# Substitutions in an antibody Fv against a Cupriavidus helix-turn-helix motif protein

Target, a helix-turn-helix motif protein from Cupriavidus: MVKWTNHLIKKRMVALAGVRRDMKLETAFGEAVKIKRRAAGMTQEEFAEVLEMNQQAISRLERGVVSPSLTMVARVAVALRTRPSTLLRLAERIQVYAGGAGPSSAPVSTGNP

Starting Fv, with heavy and light chains each numbered sequentially: VH: EVQLQQSGAELVKAGASVKLSCPASGLTFADRYMHWVKQRPEQGLEWIGRIYPKSGNTKFDPKFQGKATITADTSSNTAYLQLSSLTSEDTAVYYCARRGFLGLAYWGQGTTLTVSS VL: DIQMTQSSSSFSVSLGDRVTITCKATEDILVHLAWYQQKPGSAPRLLISGASSLQTGVPSRFSGSGSGKDYTLSITSLQTEDVATYYCQQLYKNPYTFGGGTKLEIK

Backbone model:
Amino acid sequence: MVKWTNHLIKKRMVALAGVRRDMKLETAFGEAVKIKRRAAGMTQEEFAEVLEMNQQAISRLERGVVSPSLTMVARVAVALRTRPSTLLRLAERIQVYAGGAGPSSAPVSTGNP
Amino acid sequence: EVQLQQSGAELVKAGASVKLSCPASGLTFADRYMHWVKQRPEQGLEWIGRIYPKSGNTKFDPKFQGKATITADTSSNTAYLQLSSLTSEDTAVYYCARRGFLGLAYWGQGTTLTVSS
Amino acid sequence: DIQMTQSSSSFSVSLGDRVTITCKATEDILVHLAWYQQKPGSAPRLLISGASSLQTGVPSRFSGSGSGKDYTLSITSLQTEDVATYYCQQLYKNPYTFGGGTKLEIK
Repeated sequence: MVKWTNHLIKKRMVALAGVRRDMKLETAFGEAVKIKRRAAGMTQEEFAEVLEMNQQAISRLERGVVSPSLTMVARVAVALRTRPSTLLRLAERIQVYAGGAGPSSAPVSTGNP
Repeated sequence: EVQLQQSGAELVKAGASVKLSCPASGLTFADRYMHWVKQRPEQGLEWIGRIYPKSGNTKFDPKFQGKATITADTSSNTAYLQLSSLTSEDTAVYYCARRGFLGLAYWGQGTTLTVSS
Repeated sequence: DIQMTQSSSSFSVSLGDRVTITCKATEDILVHLAWYQQKPGSAPRLLISGASSLQTGVPSRFSGSGSGKDYTLSITSLQTEDVATYYCQQLYKNPYTFGGGTKLEIK
């Protein structure tokens, strides 16, 4: 449900506060995937099986160690019953939140650790 | 092109064991899931279990725990189903199938197992 | 474990009919559902993956739909070669259970 997913997004953003000050898009995308996977009720192992990958590959994707192809982004979105644009938009929100901009900084949040 | 050419029909006595083979032709054997499916005469499909050949990691339907063992040999691109302590309930056609994205995309022709008393 | 129910075990059909086969899961499977066709003496053939994605070589008269727990396979303008048994399968969580099957028979 959209309401349930939004709750998980807020909870994860609070947990990311102050942790990463200059988060790369790959890391933010990995966090977005993790959030959506957990909302879908799947473990990393179950999700890997759906995507025909091993669990370590999912772990690397979710930690941002690899840069996924557009094909992989699309398959991830289908597996999570969402759109690539939704995943990327969430990733951009995570980047802004984690960037922790002070009051003088445009779009990043100083209260986002 | 993926082809799954299962071993031929088997006639085995109750109480014995059997090992069914599923040689695969294709470059992606090790990193794709292989599934086993049972179909008793005039009955529906029953999922037995699956293996990830590269790691050997397996999962089974609880109904087949202790009955079925699934293995894979990545050097020969072959998956195996071993059935133990055979009974008449094990008389069936056994299919191997290779998972695609959100479906079992490739199926072997099936191996008929007949368990005699 | 997730159970899959196909409420009708068989349908008597006529050529040209629109046929709808249903499949219900005991919990939300997030469109992780496949449909198979099986003819006597043959292995199952994947028709539809991910609830709605038609496989290559499958006629466009086949379609799939549904979400959550409830899924449907539709055949428009039934042909002789469509007389078969149809199975659904969830691929969301182990064990990956099948429905009981729905057999189409010509009147």

All structures and binding outcomes here are predictions, with no experimental measurements behind them.

## 1. Heavy 99 and light 96

The first mutant combines R to G at heavy position 99 with Y to W at light position 96: predicted binding improves. Heavy R99 only grazes target E49, V50 and E52, so glycine sacrifices little direct contact. Light W96 lies against target E49 as the tyrosine does, but without its hydrogen bond.

Elsewhere, heavy R50 and K59 gain salt bridges to target E45, while heavy R32 and G100 lose polar contacts with target E52. The contributions of the two substitutions cannot be separated, and both are carried forward.

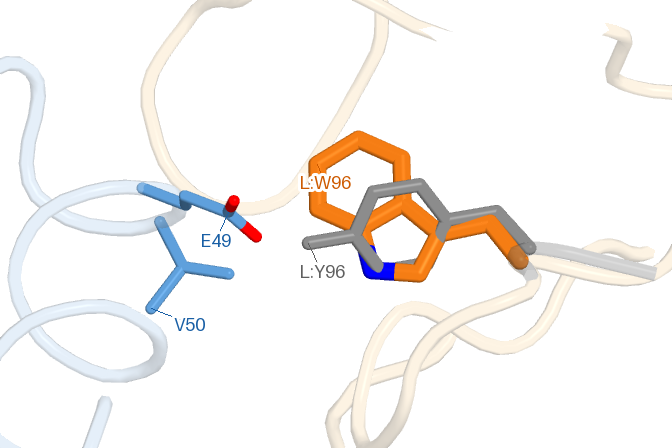
Y to W at light position 96 beside target E49 and V50, with the old side chain gray, the new one orange and target residues blue. Only one of the repeated predictions is pictured each time, with dashes for its possible hydrogen bonds; a bond that most other predictions lack is treated as absent in the text.

## 2. Heavy 100

With G to H at heavy position 100, the Fv is predicted to bind about as well as the best design so far. Glycine brushes target E49, V50 and E52, and histidine makes similarly marginal contact with target V50, E52 and R75. Light V31 loses its contact with target R81. The ring appears to be tolerated without adding anything useful, and glycine stays.

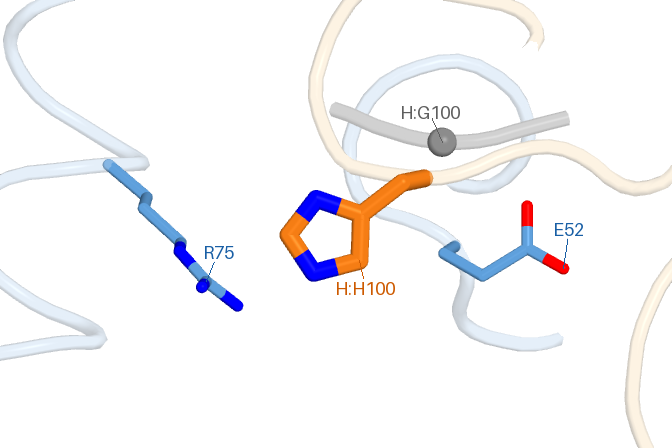
G to H at heavy position 100, with target E52 and R75.

## 3. Heavy 59 and 101

Judged against the best design so far, the mutant with K to R at heavy position 59 and F to S at heavy position 101 has a far looser predicted hold. Before the change, heavy K59 forms a salt bridge with target E45, and heavy F101 rests on target L51, R75 and V78. The mutant cannot be placed reliably on the target. Since arginine preserves the charge, loss of the hydrophobic ring is the likelier cause, although neither change is tested alone. Neither is kept.

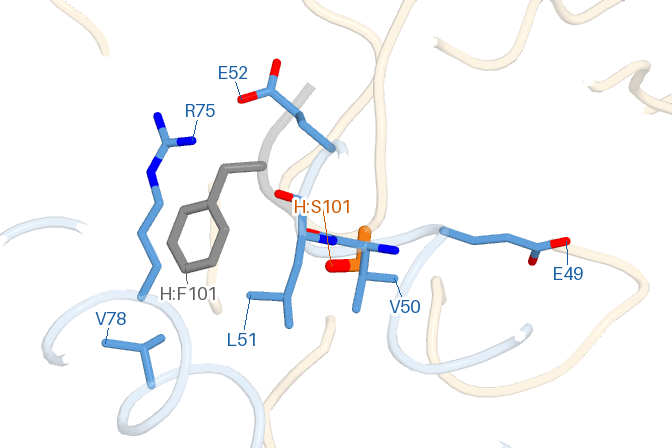
F to S at heavy position 101, overlaid on the earlier design's pose near target L51, R75 and V78.

## 4. Heavy 101

The mutant with F to W at heavy position 101 is predicted to grip the target less tightly. Tryptophan keeps the contacts with target L51, R75 and V78 and adds a hydrogen bond to the backbone of target R75. However, light K93 loses its contacts with target G41 and E46, and heavy Y52 its hydrogen bond to target N54. The larger ring may shift the Fv enough to outweigh the gains, which include a salt bridge from heavy R98 to target E52. Tryptophan is not adopted.

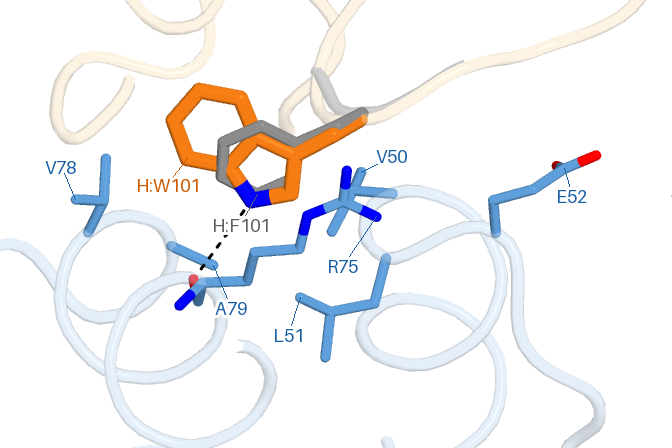
F to W at heavy position 101, with target L51, R75 and V78.

## 5. Heavy 101

Here the substitution is F to M at heavy position 101, and predicted binding improves. Methionine keeps target R75 and V78 as partners and exchanges target L51 for A79. Heavy Y33 gains contact with target E52 and a hydrogen bond to the backbone of target M53, although the salt bridge from heavy R50 to target E45 is among the contacts lost.

A flexible hydrophobic chain may follow this helical surface better than a rigid ring, while supplying the bulk that serine lacks. Methionine is carried forward.

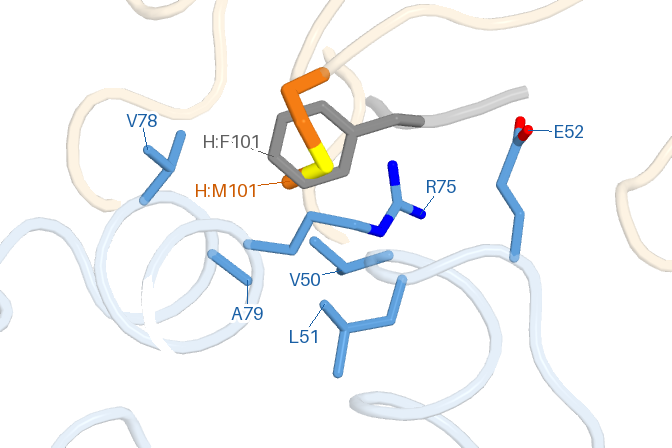
F to M at heavy position 101, with target L51, R75, V78 and A79.

## 6. Light 92

With Y to F at light position 92, the Fv ranks below the best design so far in predicted binding. The ring still lies on target M42, but the hydrogen bond to the backbone of target A40 disappears with the hydroxyl. Neighbouring light K93 also loses its bond to the backbone of target G41. The hydroxyl probably anchors this loop at the end of the target helix, and tyrosine stays.

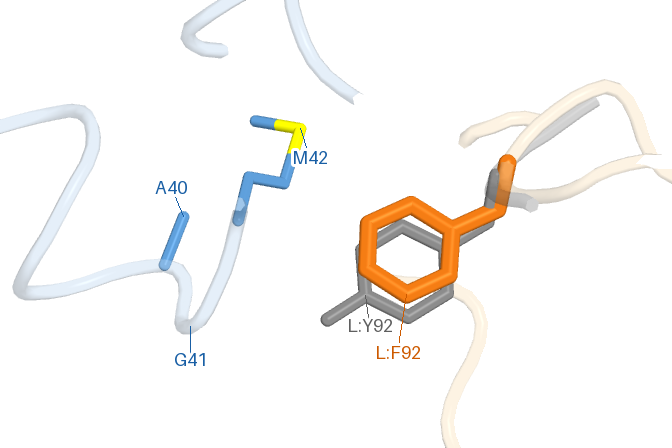
Y to F at light position 92, with target A40, G41 and M42.

## 7. Heavy 33

Relative to the best design so far, Y to Q at heavy position 33 gives a much looser computed hold. Tyrosine lies across target E49, E52 and M53, hydrogen bonding to the first and to the backbone of the last. No dependable binding arrangement emerges with glutamine, which can form hydrogen bonds but presumably lacks the reach and flat surface needed here. Tyrosine is retained.

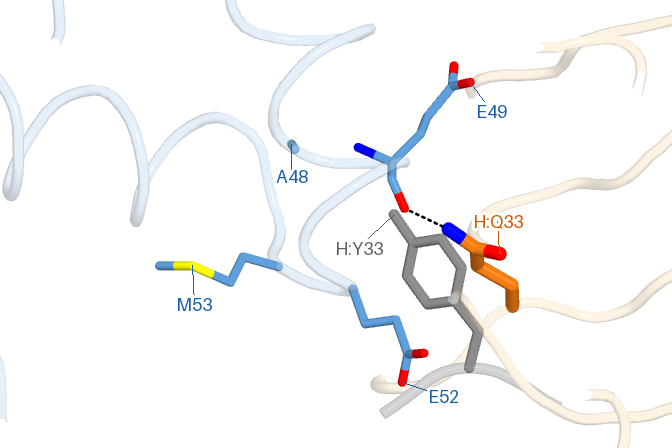
Y to Q at heavy position 33, with target A48, E49, E52 and M53.

## 8. Light 91

The mutant with L to W at light position 91 is expected to grip the target far less tightly. Tryptophan presses on target V50, which leucine only skims, and heavy R32 gains a salt bridge to target E52. Meanwhile, heavy M101 loses target V78 and A79, and heavy L102 loses target R81. The added bulk seems to lever the heavy CDR3 loop off this patch, and leucine stays.

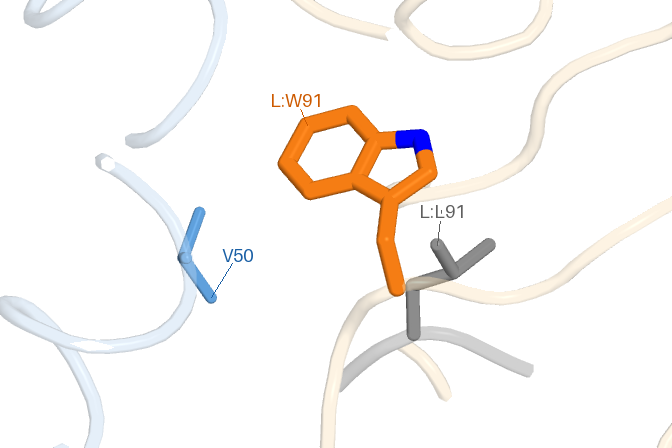
L to W at light position 91, with target V50.

## 9. Heavy 102 and light 92

This mutant pairs L to M at heavy position 102 with Y to S at light position 92: predicted binding worsens sharply. Whereas heavy L102 rests on target V78 and R81, methionine contacts target V50 and shares a backbone hydrogen bond with it. Light S92 lacks the bond to target A40 and scarcely reaches target M42. Either change could be costly, and both are discarded.

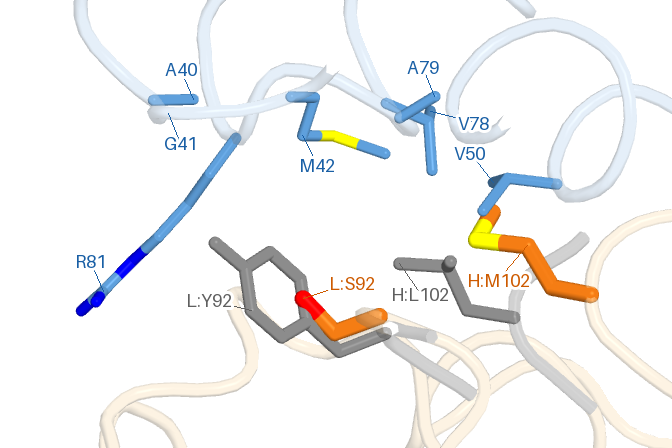
L to M at heavy position 102 and Y to S at light position 92, with target A40, M42, V50, V78 and R81.

## 10. Light 92 and 93

With Y to N at light position 92 and K to F at light position 93, predicted binding falls far below that of the best design so far. Neither new residue keeps a stable contact. The hydrogen bonds to the backbone of target A40 and G41 vanish, along with the packing against target M42 and the salt bridge to target E46. New heavy-chain contacts with target L51, E52 and M53 apparently cannot compensate, and neither substitution is kept.

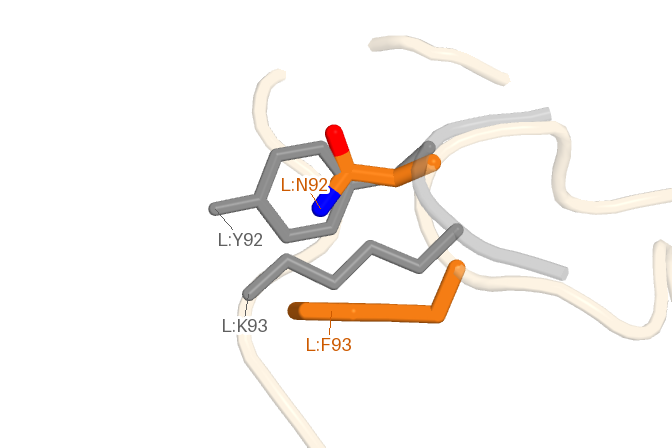
Y to N at light position 92 and K to F at light position 93, with the earlier Fv overlaid on the new pose and no target residue near enough to draw.

## 11. Heavy 52 and light 92

Compared with the best design so far, the mutant with Y to H at heavy position 52 and Y to T at light position 92 has a looser modelled hold. Heavy H52 gives up the tyrosine's contact with target N54 and only grazes target E52. Light T92 loses both target A40 and M42. Light L30 and H32 now reach target M42, which may soften the loss. Both tyrosines stay.

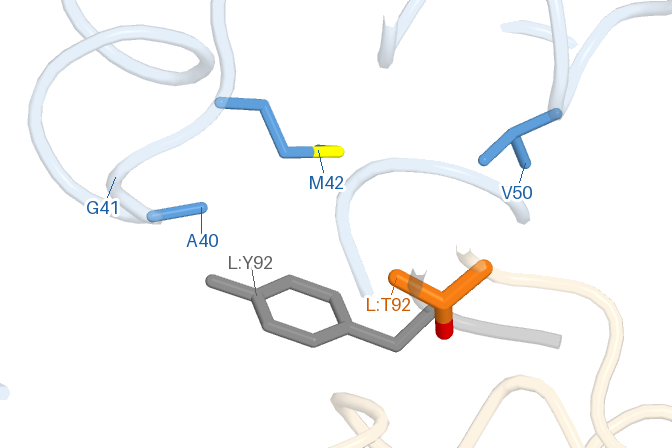
Y to T at light position 92, with target A40, G41, M42 and V50.

## 12. Heavy 104 and light 31

The mutant with L to F at heavy position 104 and V to A at light position 31 is predicted to grip the target more tightly. Heavy position 104 has no persistent target contact before or after, and light A31 only brushes target R81, against which valine packs. Light W96 shifts from target E52 to E49 and V50. An indirect adjustment of the loops is possible, but the contacts do not clearly explain the gain. Both substitutions are carried forward.

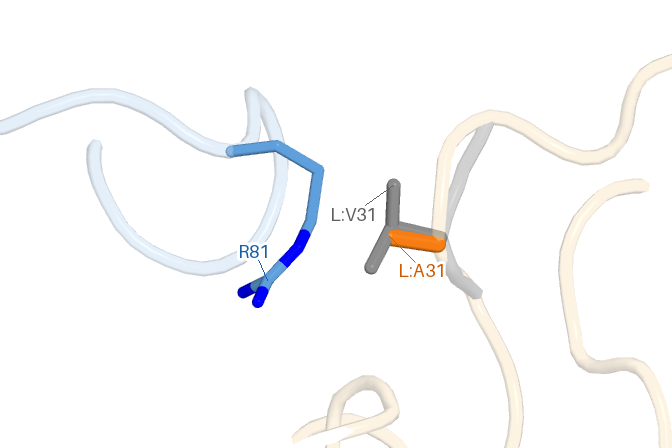
V to A at light position 31, with target R81.

## 13. Heavy 32 and light 31

The substitutions here are R to Y at heavy position 32 and A to L at light position 31, and predicted binding worsens greatly. Heavy R32 sits near the like-charged target R75, so removing its charge might seem helpful, yet the mutant yields no reliable complex. Leucine may crowd target R81, or tyrosine may fit poorly. Neither is adopted.

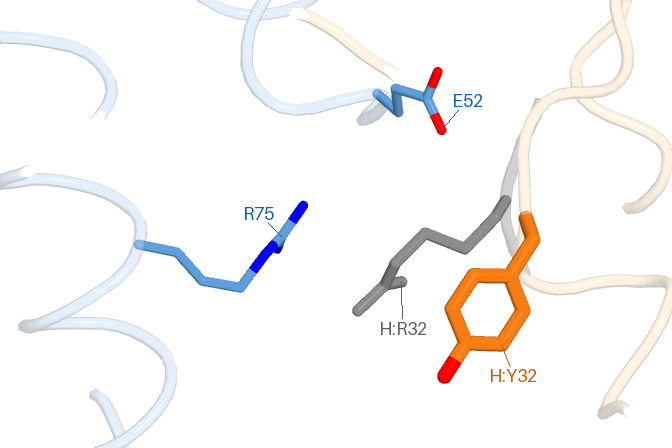
R to Y at heavy position 32, overlaid on the earlier design's pose near target E52 and R75.

## 14. Light 50

With G to W at light position 50, the Fv is predicted to rank far below the best design so far as a binder. The glycine backbone hydrogen bonds to target R81, an approach that probably leaves no room for an indole ring. The mutant's placement is too uncertain to confirm this, and glycine stays.

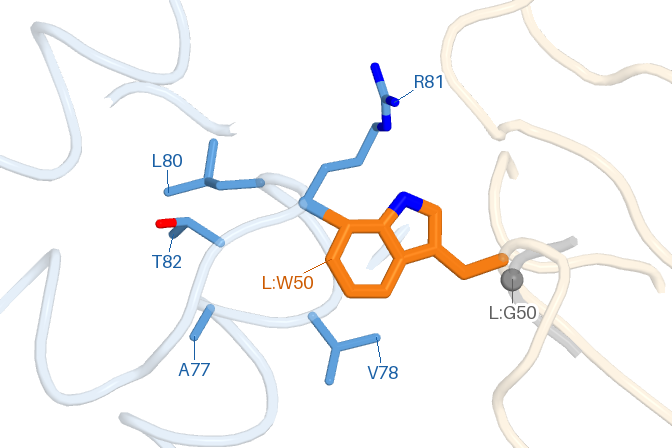
G to W at light position 50, with target A77, V78, L80, R81 and T82.

## 15. Heavy 59 and light 93

Against the best design so far, K to P at heavy position 59 with K to N at light position 93 gives a far looser predicted hold. The lysines form salt bridges with target E45 and E46, respectively, and no trustworthy pose is found for the mutant. Losing both positive charges opposite this acidic helix is a plausible cause, and proline may also distort the heavy-chain backbone. Both lysines are retained.

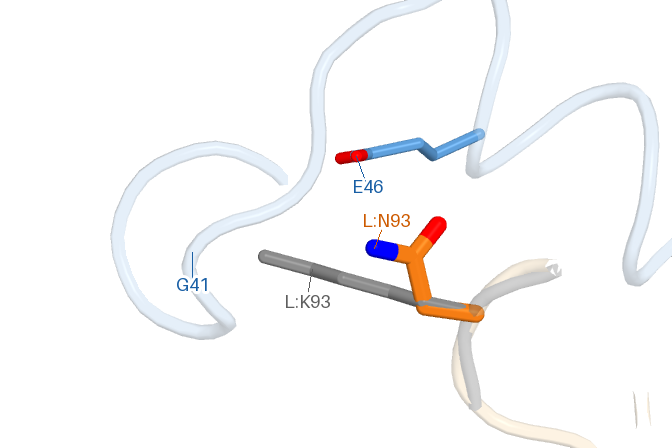
K to N at light position 93, overlaid on the earlier design's pose near target G41 and E46.

## Final design and target preferences

The best design overall is mutant 12, which includes the substitutions of mutants 1 and 5 and is predicted to bind far better than the starting Fv.

Final sequence: VH: EVQLQQSGAELVKAGASVKLSCPASGLTFADRYMHWVKQRPEQGLEWIGRIYPKSGNTKFDPKFQGKATITADTSSNTAYLQLSSLTSEDTAVYYCARGGMLGFAYWGQGTTLTVSS VL: DIQMTQSSSSFSVSLGDRVTITCKATEDILAHLAWYQQKPGSAPRLLISGASSLQTGVPSRFSGSGSGKDYTLSITSLQTEDVATYYCQQLYKNPWTFGGGTKLEIK

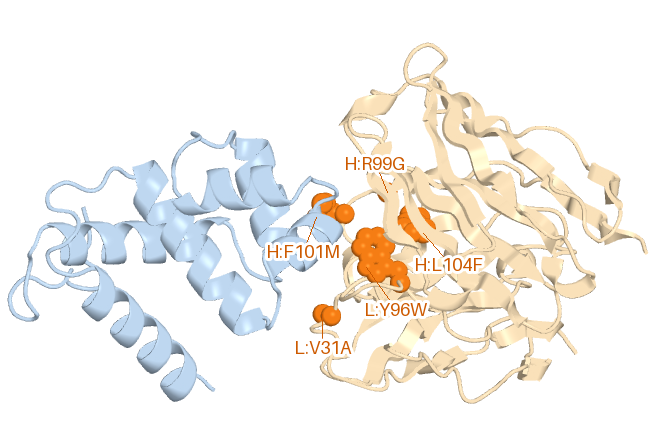
The final complex, with the target pale blue, the Fv pale orange and side chains that differ from the start as orange spheres.

The predictions favor positive side chains facing the target's acidic helix: heavy K59 for target E45, light K93 for target E46 and heavy R50 for target E49. They also favor tyrosines that combine packing with a hydrogen bond to the target backbone. Heavy Y33 does this at target E49, E52 and M53, and light Y92 at target A40 and M42, where even losing the hydroxyl is costly.

The target patch around R75, V78, A79 and R81 prefers medium-sized hydrophobic partners, with methionine the best of those tried at heavy 101 and leucine beside it at heavy 102. Heavy G99 with light W96, and heavy F104 with light A31, are supported only as pairs.

The predictions argue against tryptophan at light 50, light 91 or heavy 101, against replacing either anchoring tyrosine, and against removing the two lysines together. A new local contact tends not to pay when established contacts elsewhere are lost.